# Substitutions in a minibinder against an FCD domain-containing protein

An arginine stood out on the target, an FCD domain-containing protein from Sutterellaceae, as a positive charge beside a largely hydrophobic stretch of helices. A 69-residue minibinder lay across this site with its first and third helices.

Target sequence: CEFQLLQNIKRQATHDMTQNILEQLKLAGFDELEFNEARLMIELSVIPFVIQRLTPAIQAQMRSLAQSIRTHASEPTKADAYLMEFHLLMLRSCGNRVMEVFAGVVRTYFQSTQHLIKDLPKEYYEKRAELCDSLLAALNKKSVEESCKILKAMIEGKPSSL

Starting binder: RRRRRRRLRRLFREFLDDLREEFSEEFGDDEEFFDELSAEFFRNAKNPRSYFREFLKFLARLLLRALRR

This is the structural model for those sequences.
């Protein structure tokens, strides 16, 4: 109990500091090209650890999130939030608390692109849900190559102001 | 603009110090690694855009080191 409480307090403090940093960087200008390069470098590199540490409970949660994207595909803001949560849950399953800092950066990035996704058709989010299903299947097969290929496509296919 | 750069430097110094304390258990026997990463960050971060680039590089190296331990 004390250990778990201390971990929750540390997680909250890290989240607060990450939000403050991200707000200052947002005011200074977000470089989407450099951010996408960092996403590819970091997220593809953690795939082997995600594969090793993915639990049945996390798999079920990711499956449910992918279904929620599909269910809400006609509501872009809601579907995009489920897509974000699917992505963040996968990353956090790598089993290291330092990922919480990067996850905060990714969350802020998704939130900053809301104006780009508002008018996307339901077919866009139906395709994203299919990619989520495929990624989870590749992770379950423990295929680093397939998982990286799908994740790369998901990152590069996100609407951008560039 | 100069005020924003000084604010960013102070903010990141406090943030990196907080990260060092927050993740001391993960990097306790590698304090030299964290200190070297921090020094490289401040050596290379000179304007808002380079602060962002160097921050992402810092995170990438920190995370990958933590995952391999």
């Amino acid at each position: 109990c004390e250990f778990q409480l201390l971990q929750n307090i540390k997680r909250q403090a890290t989240h607060d500091m990450t939000q403050n940093i991200l707000e200052q960087l947002k005011l200074a200008g977000f470089d989407e090209l450099e951010f996408n390069e960092a996403r590819l470098m970091i997220e593809l590199s953690v795939i082997p650890f995600v594969i090793q540490r993915l639990t049945p409970a996390i798999q079920a949660q990711m499956r449910s999130l992918a279904q929620s994207i599909r269910t809400h595909a006609s509501e872009p803001t809601k579907a995009d939030a489920y897509l974000m949560e699917f992505h963040l849950l996968m990353l956090r399953s790598c089993g290291n608390r330092v990922m919480e800092v990067f996850a905060g950066v990714v969350r802020t990035y998704f939130q900053s692109t809301q104006h780009l996704i508002k008018d996307l058709p339901k077919e866009y989010y139906e395709k994203r849900a299919e990619l989520c299903d495929s990624l989870l299947a590749a992770l379950n097969k423990k295929s680093v190559e397939e998982s990286c290929k799908i994740l790369k496509a998901m990152i590069e296919g996100k609407p951008s102001s560039l | 603009r100069r005020r924003r750069r000084r604010r960013l430097r102070r903010l990141f110094r406090e943030f990196l110090d907080d990260l060092r304390e927050e993740f001391s258990e993960e990097f306790g026997d590698d304090e030299e690694f964290f200190d070297e990463l921090s020094a490289e960050f401040f050596r290379n971060a000179k304007n808002p855009r380079s602060y962002f680039r160097e921050f992402l590089k810092f995170l990438a190296r920190l995370l990958l080191r933590a995952l391999r331990r």

Every structure and binding effect described here came from computation, not experiment. At each step, a script made substitutions in the current lead, the best binder so far.

## Step 1: L59F, A66G and L67M

In the binder's third helix, Leu59 rested on target Val101 and Phe102, Ala66 grazed Asn96 and Val98, and Leu67 met Val46, Phe49, Cys94 and Asn96.

The variant's predicted grip on the target loosened greatly. No reliable bound arrangement emerged, so contacts could not show which substitution was responsible.

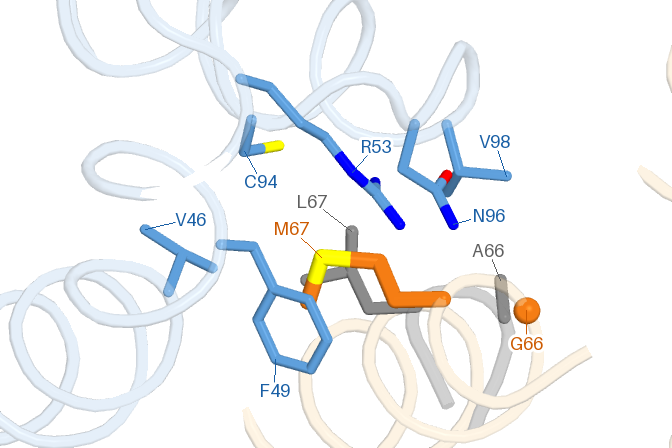
L67M and A66G near target Val46, Phe49 and Asn96, with old side chains gray, new ones orange and target residues blue. Only one of the repeated predictions is pictured each time, with dashes for its possible hydrogen bonds; only those that persist from model to model count as bonds in the text.

## Step 2: F12E and D18I

In the binder's first helix, Phe12 lay against target Ile21 and Leu25, while Asp18 only brushed Met17.

Placed in the current lead, the pair shifted predicted binding very unfavorably and left no dependable model of the complex. Putting a carboxylate against hydrophobic side chains was a plausible cause, although D18I could have contributed.

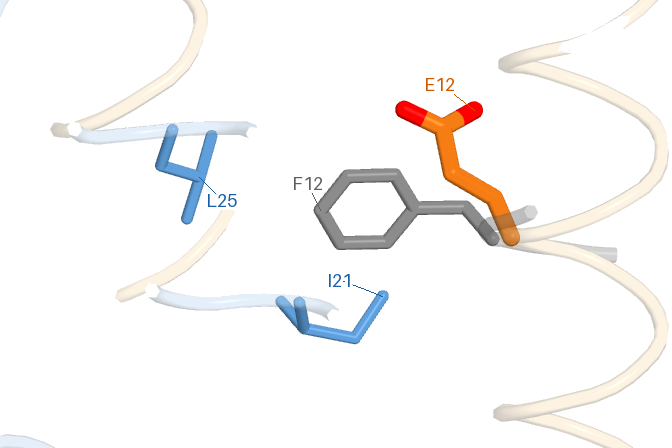
F12E, laid onto the earlier design's pose, beside target Ile21 and Leu25.

## Step 3: L19F and E26P

Binder Leu19 just reached target Val101. Farther along the first helix, Glu26 formed a salt bridge with the target's distinctive arginine, Arg97.

Predicted affinity was greatly diminished versus the current lead, and the binder could not be placed with confidence. Proline removes the charge and tends to disrupt helices, either of which might have mattered, as might the bulkier Phe19.

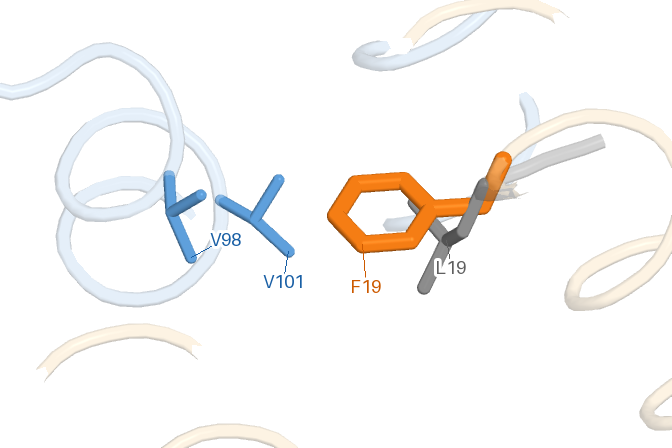
L19F beside target Val98 and Val101.

## Step 4: E22T, E25L and P48R

Binder Glu22 touched target Lys10, hydrogen-bonded to Thr14, and held Arg97 through a salt bridge and a backbone hydrogen bond. Glu25 had no lasting partner, and Pro48, in the third helix, sat on target Ala28.

This variant was predicted to lose affinity. Thr22 kept only Lys10, neither Leu25 nor Arg48 engaged the target steadily, and binder Phe23 left Val101. Threonine, short and uncharged, probably could not replace the glutamate's polar interactions.

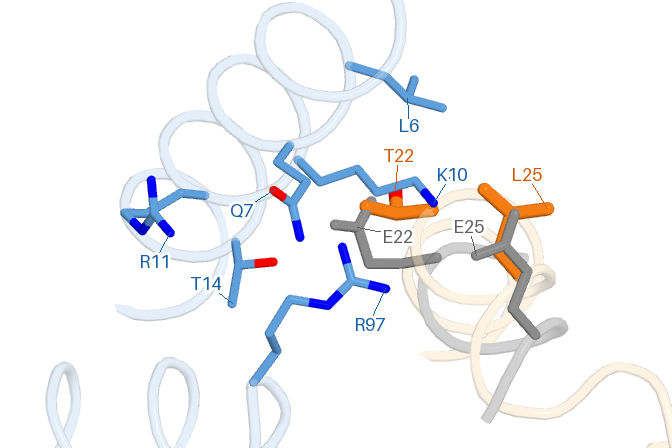
E22T and E25L with target Lys10, Thr14 and Arg97.

## Step 5: F15M, E26M and F55Y

Binder Phe15 leaned on target Met17 and Ile21, Glu26 paired with Arg97, and Phe55, in the third helix, skimmed Val101 and Val105.

Relative to the current lead, these substitutions severely weakened the modelled association. No trustworthy pose remained. Methionine could not have preserved the salt bridge, but that cost was inseparable from the other changes.

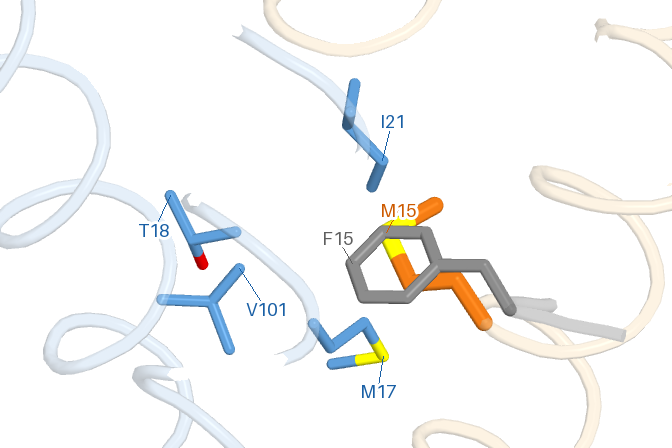
F15M among target Met17, Thr18, Ile21 and Val101.

## Step 6: F52W and L56V

On the binder's third helix, Phe52 nestled against target Leu25, Phe30 and Phe35. One turn along, Leu56 contacted Phe35 and Ala38.

Introducing the pair brought a decline in predicted binding. Trp52 additionally reached target Glu34, Ala38 and Val105 and hydrogen-bonded to the Glu34 backbone, while Val56 met Ala38, Met41 and Ile42. However, binder Ala60 lost Ile42 and Leu67 lost Val46. The local gains may have come at the expense of fit farther along the helix.

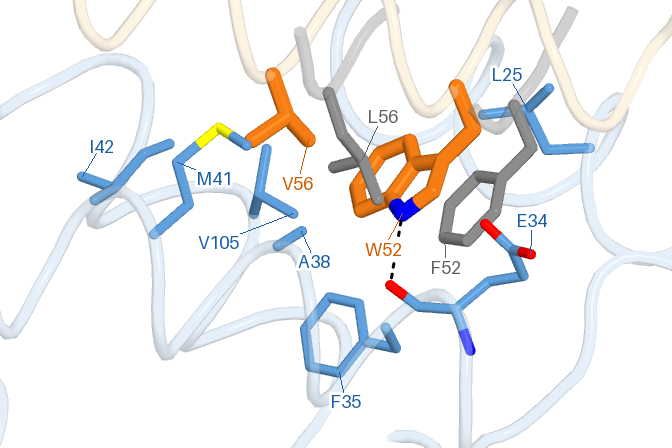
F52W and L56V with target Leu25, Glu34, Phe35 and Ala38.

## Step 7: L19M and L63I

Binder Leu19 made only glancing contact with target Val101, whereas Leu63, in the third helix, sat among Val46, Asn96, Val98 and Met99.

The variant's predicted grip tightened, and it replaced the starting binder as the current lead. Met19 settled onto Val101, while Ile63 kept just Val98 and Met99. Methionine's longer, flexible chain may have closed a hydrophobic gap, though neither substitution was tested alone.

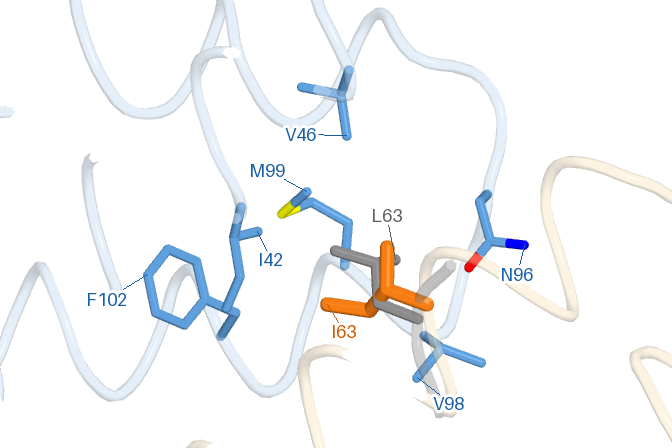
L63I among target Val46, Asn96, Val98 and Met99.

## Step 8: R4P and L67Y

Near the binder's opposite ends, Arg4 brushed target Leu27 and Ala28, and Leu67 lay against Val46, Phe49, Cys94 and Asn96.

These substitutions left predicted binding about where it was, and they were not kept. Pro4 made no stable contact. Tyr67 retained the leucine's partners and added a hydrogen bond to the Cys94 backbone, suggesting that this edge of the site had room for a ring.

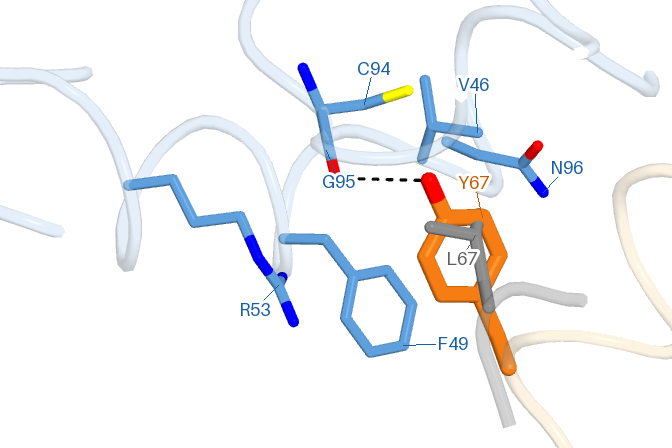
L67Y beside target Val46, Phe49, Cys94 and Asn96.

## Step 9: E26Q, R53G and F55K

Binder Glu26 touched target Val98 and formed its salt bridge with Arg97. The binder's Arg53 rested on target Glu34, and Phe55 grazed Val101 and Val105.

Computed affinity was diminished versus the current lead. The binder shifted, with Lys55 contacting target Ile21 and hydrogen-bonding to Asn20, while Gln26 and Gly53 scarcely reached the target. Binder Phe12 lost Ile21 and Leu25. The new contacts apparently did not repay the lost salt bridge and packing.

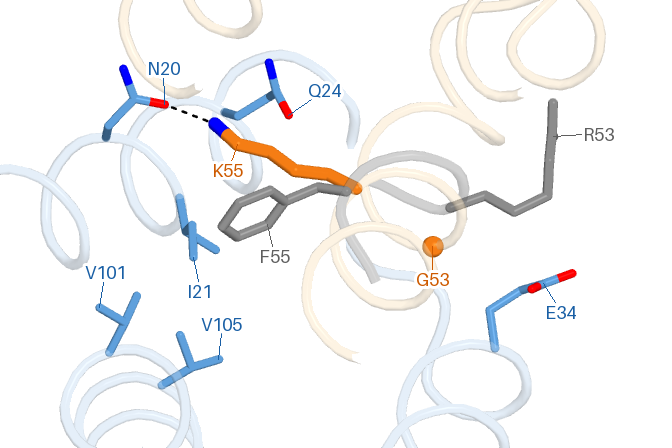
F55K and R53G with target Asn20, Ile21 and Glu34.

## Step 10: F23Y, L56F and L62G

Binder Phe23 covered target Arg97, Val98 and Val101. From the third helix, Leu56 met Phe35 and Ala38, and Leu62 met Val98.

The variant was predicted to lose much of its affinity, and its position on the target became uncertain. Glycine removes a packing side chain and destabilizes helices, while the two larger residues may have crowded the interface.

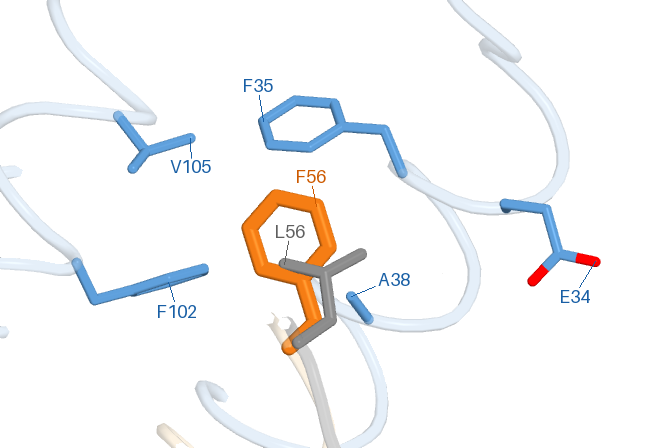
L56F near target Phe35, Ala38 and Phe102.

## Step 11: L11F and F55Y

In the current lead, Leu11 lightly touched target Met17, Asn20, Ile21 and Gln24, and Phe55 just reached Val101 and Val105.

Relative to that lead, the pair greatly weakened the predicted association. Yet Phe11 pressed against Asn20, Ile21 and Gln24, and Tyr55 against Ile21 and Leu25. Binder Phe12 lost Leu25, hinting at competition among the rings, but the contacts did not explain so large a drop.

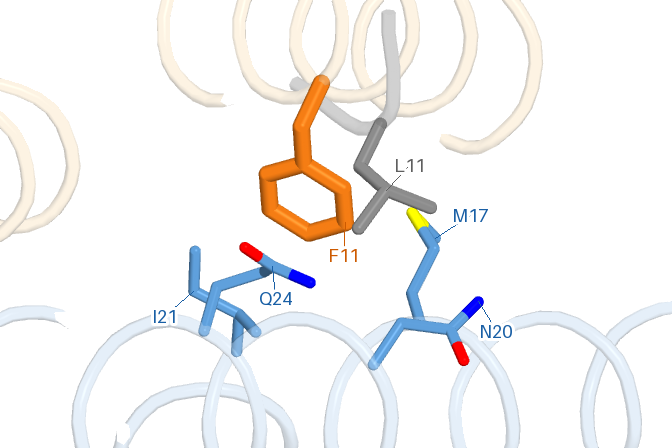
L11F beside target Met17, Asn20, Ile21 and Gln24.

## Step 12: L8Y and E26R

Toward either end of the binder's first helix, Leu8 rested on target Leu25 and Glu26 paired with Arg97 while touching Val98.

Introducing both produced a steep decline in predicted binding, with no credible pose. The charge reversal probably turned attraction to Arg97 into repulsion, although the larger Tyr8 could not be excluded as a cause.

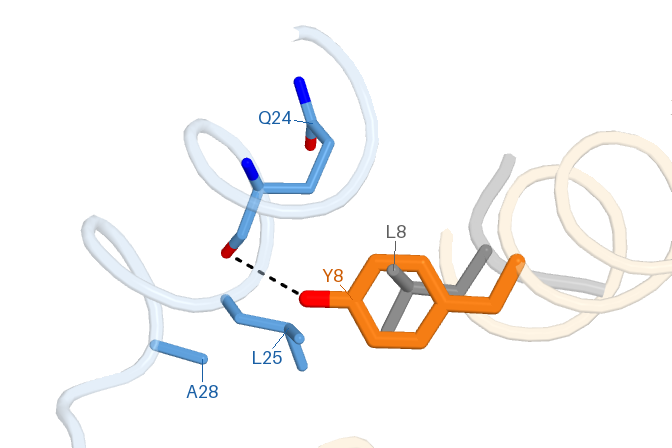
L8Y near target Gln24, Leu25 and Ala28.

## Step 13: F15L, D18Q and A66L

Binder Phe15 now spanned target Thr14, Met17, Ile21 and Val101. Asp18 had no steady partner, and Ala66 grazed Asn96.

Placed in the current lead, the trio shifted predicted binding favorably, and all three were carried forward. Leu15 kept only Ile21, but Gln18 lay along Ala13, Thr14 and Met17, while Leu66 remained peripheral. Binder Glu22 gained Lys10, and Phe52 gained Val105. The smaller leucine and neutral glutamine may together have fitted this target helix better.

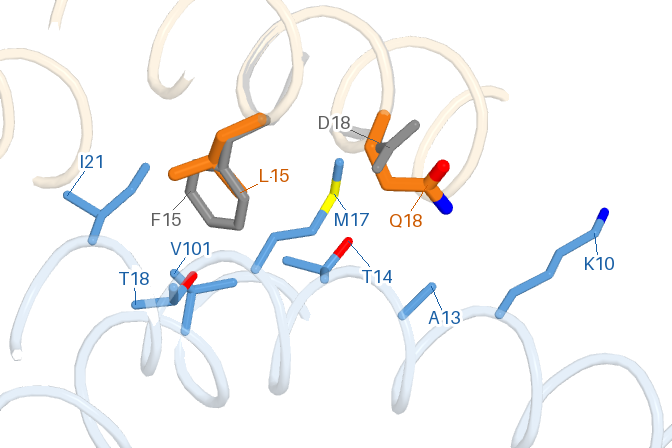
F15L and D18Q with target Ala13, Thr14, Met17 and Ile21.

## Step 14: S24R and L67V

Ser24, in the binder's first helix, made no lasting contact. Leu67 still met target Val46, Phe49, Cys94 and Asn96.

Predicted affinity was roughly retained, and the current lead stayed unchanged. Arg24 found no partner. Val67 gave up Val46 but gained a backbone hydrogen bond with the target's Arg53, and binder Arg68 reached target Phe49. Position 67 again appeared tolerant.

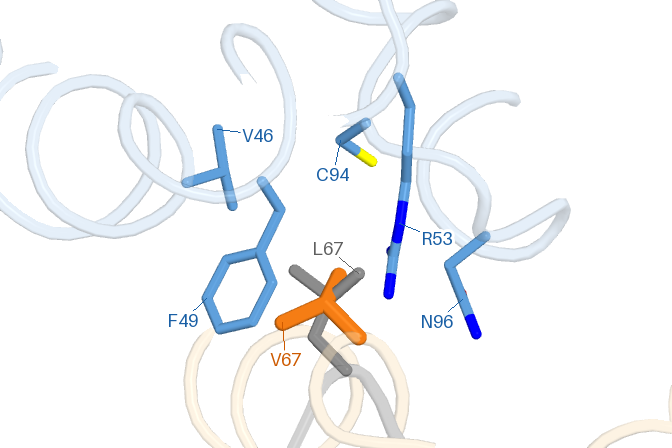
L67V among target Val46, Phe49, Arg53 and Cys94.

## Step 15: I63A and L66K

Binder Ile63 lay on target Val98 and Met99 and made a backbone hydrogen bond with Asn96. Leu66 skimmed Asn96 and Val98.

The variant suffered a large loss of predicted affinity. Ala63 kept the same partners and Lys66 brushed Asn96, but in the binder's first helix Phe23 lost Val101 and Glu26 lost its Arg97 salt bridge. Alanine may have filled too little space, or lysine may have disturbed the charges around Arg97.

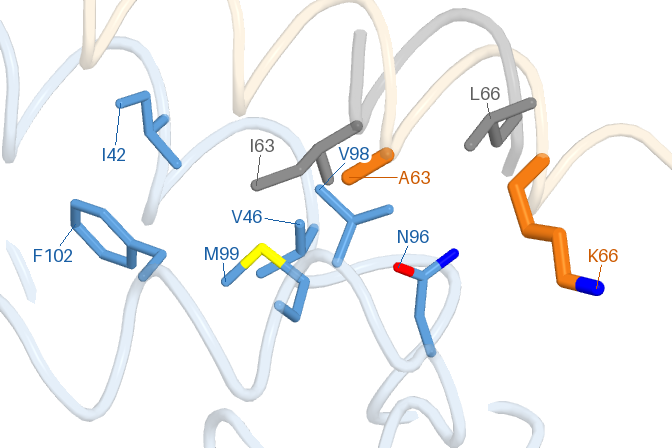
I63A and L66K beside target Asn96, Val98 and Met99.

## Step 16: F12E, E26Q and F52Y

Binder Phe12 touched target Ile21, Glu26 paired with Arg97, and Phe52 was surrounded by target Leu22, Leu25, Phe30, Phe35 and Val105.

Relative to the current lead, the modelled association was far weaker, and no reliable complex emerged. Each substitution had a plausible cost: a charge against Ile21, a missing salt bridge, and a hydroxyl in a hydrophobic pocket.

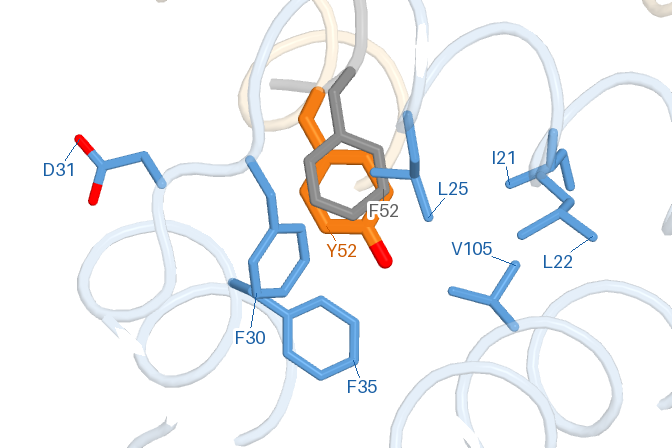
F52Y among target Leu22, Leu25, Phe30, Phe35 and Val105.

## Step 17: L15F and F55Y

Binder Leu15, here returned to phenylalanine, had contacted target Ile21. Phe55 had lightly touched Val101 and Val105.

Introducing the pair gave a sharp decline in predicted binding. Phe15 met Met17, Ile21 and Val101, and Tyr55 met Ile21 and Val105. Meanwhile, binder Gln18 lost Met17 and Phe52 lost Val105, suggesting that each new ring displaced a neighbor from its partner.

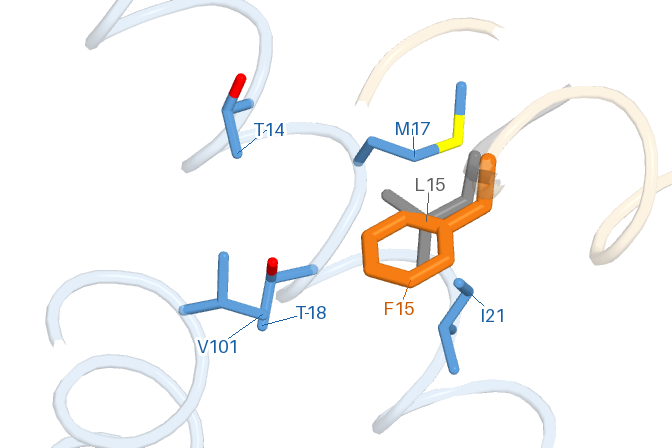
L15F beside target Met17, Ile21 and Val101.

## Step 18: R3E and L64V

Arg3, near the binder's amino terminus, had no stable contact, while Leu64, in the third helix, rested on target Ser45.

The variant's predicted grip loosened. Glu3 remained unengaged, and Val64 hardly reached Ser45. Binder Gln18 lost Ala13, and binder Arg49 lost its salt bridge to Asp31. Valine's shorter reach may have contributed, though it did not readily explain those distant losses.

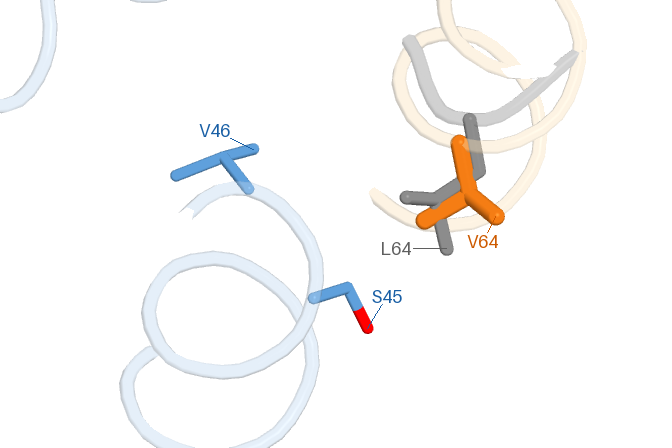
L64V beside target Ser45 and Val46.

## The final lead: F15L, D18Q, L19M, L63I and A66L

The best design combined the substitutions of steps 7 and 13. It was predicted to bind far better than the starting binder, with a confidently modelled interface.

Final binder: RRRRRRRLRRLFRELLDQMREEFSEEFGDDEEFFDELSAEFFRNAKNPRSYFREFLKFLARLILRLLRR

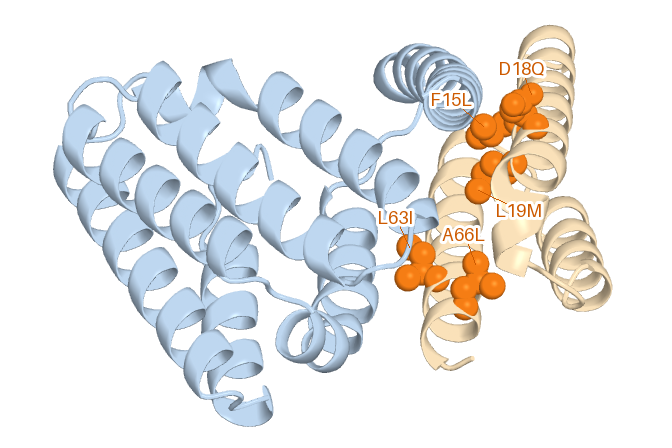
The final complex, with the target pale blue, the binder pale orange and side chains that differ from the start as orange spheres.

## What this target wants from a binder

The predictions favored a hydrophobic face on the binder's third helix: Phe52 in the pocket around target Phe30 and Phe35, leucines at 56, 59, 62 and 64, and Ile63 against target Val98 and Met99. On the first helix, they favored Phe12 and Leu15 against target Ile21, Met19 and Phe23 near Val101, and neutral Gln18 along Thr14 and Met17.

Polar contacts bordered this core, with binder Glu22 at target Thr14, Glu26 at Arg97, Arg49 at Asp31 and Arg53 at Glu34. Position 67 tolerated tyrosine or valine without predicted gain.

The predictions disfavored every variant that replaced Glu26 or Phe55, put a charge at 12, enlarged Phe52, or shortened the side chains at 62 to 64. Because substitutions always came in groups, these preferences remained inferences. Overall, the models favored preserving the charge pairs and avoiding extra bulk that won contacts at a neighbor's expense.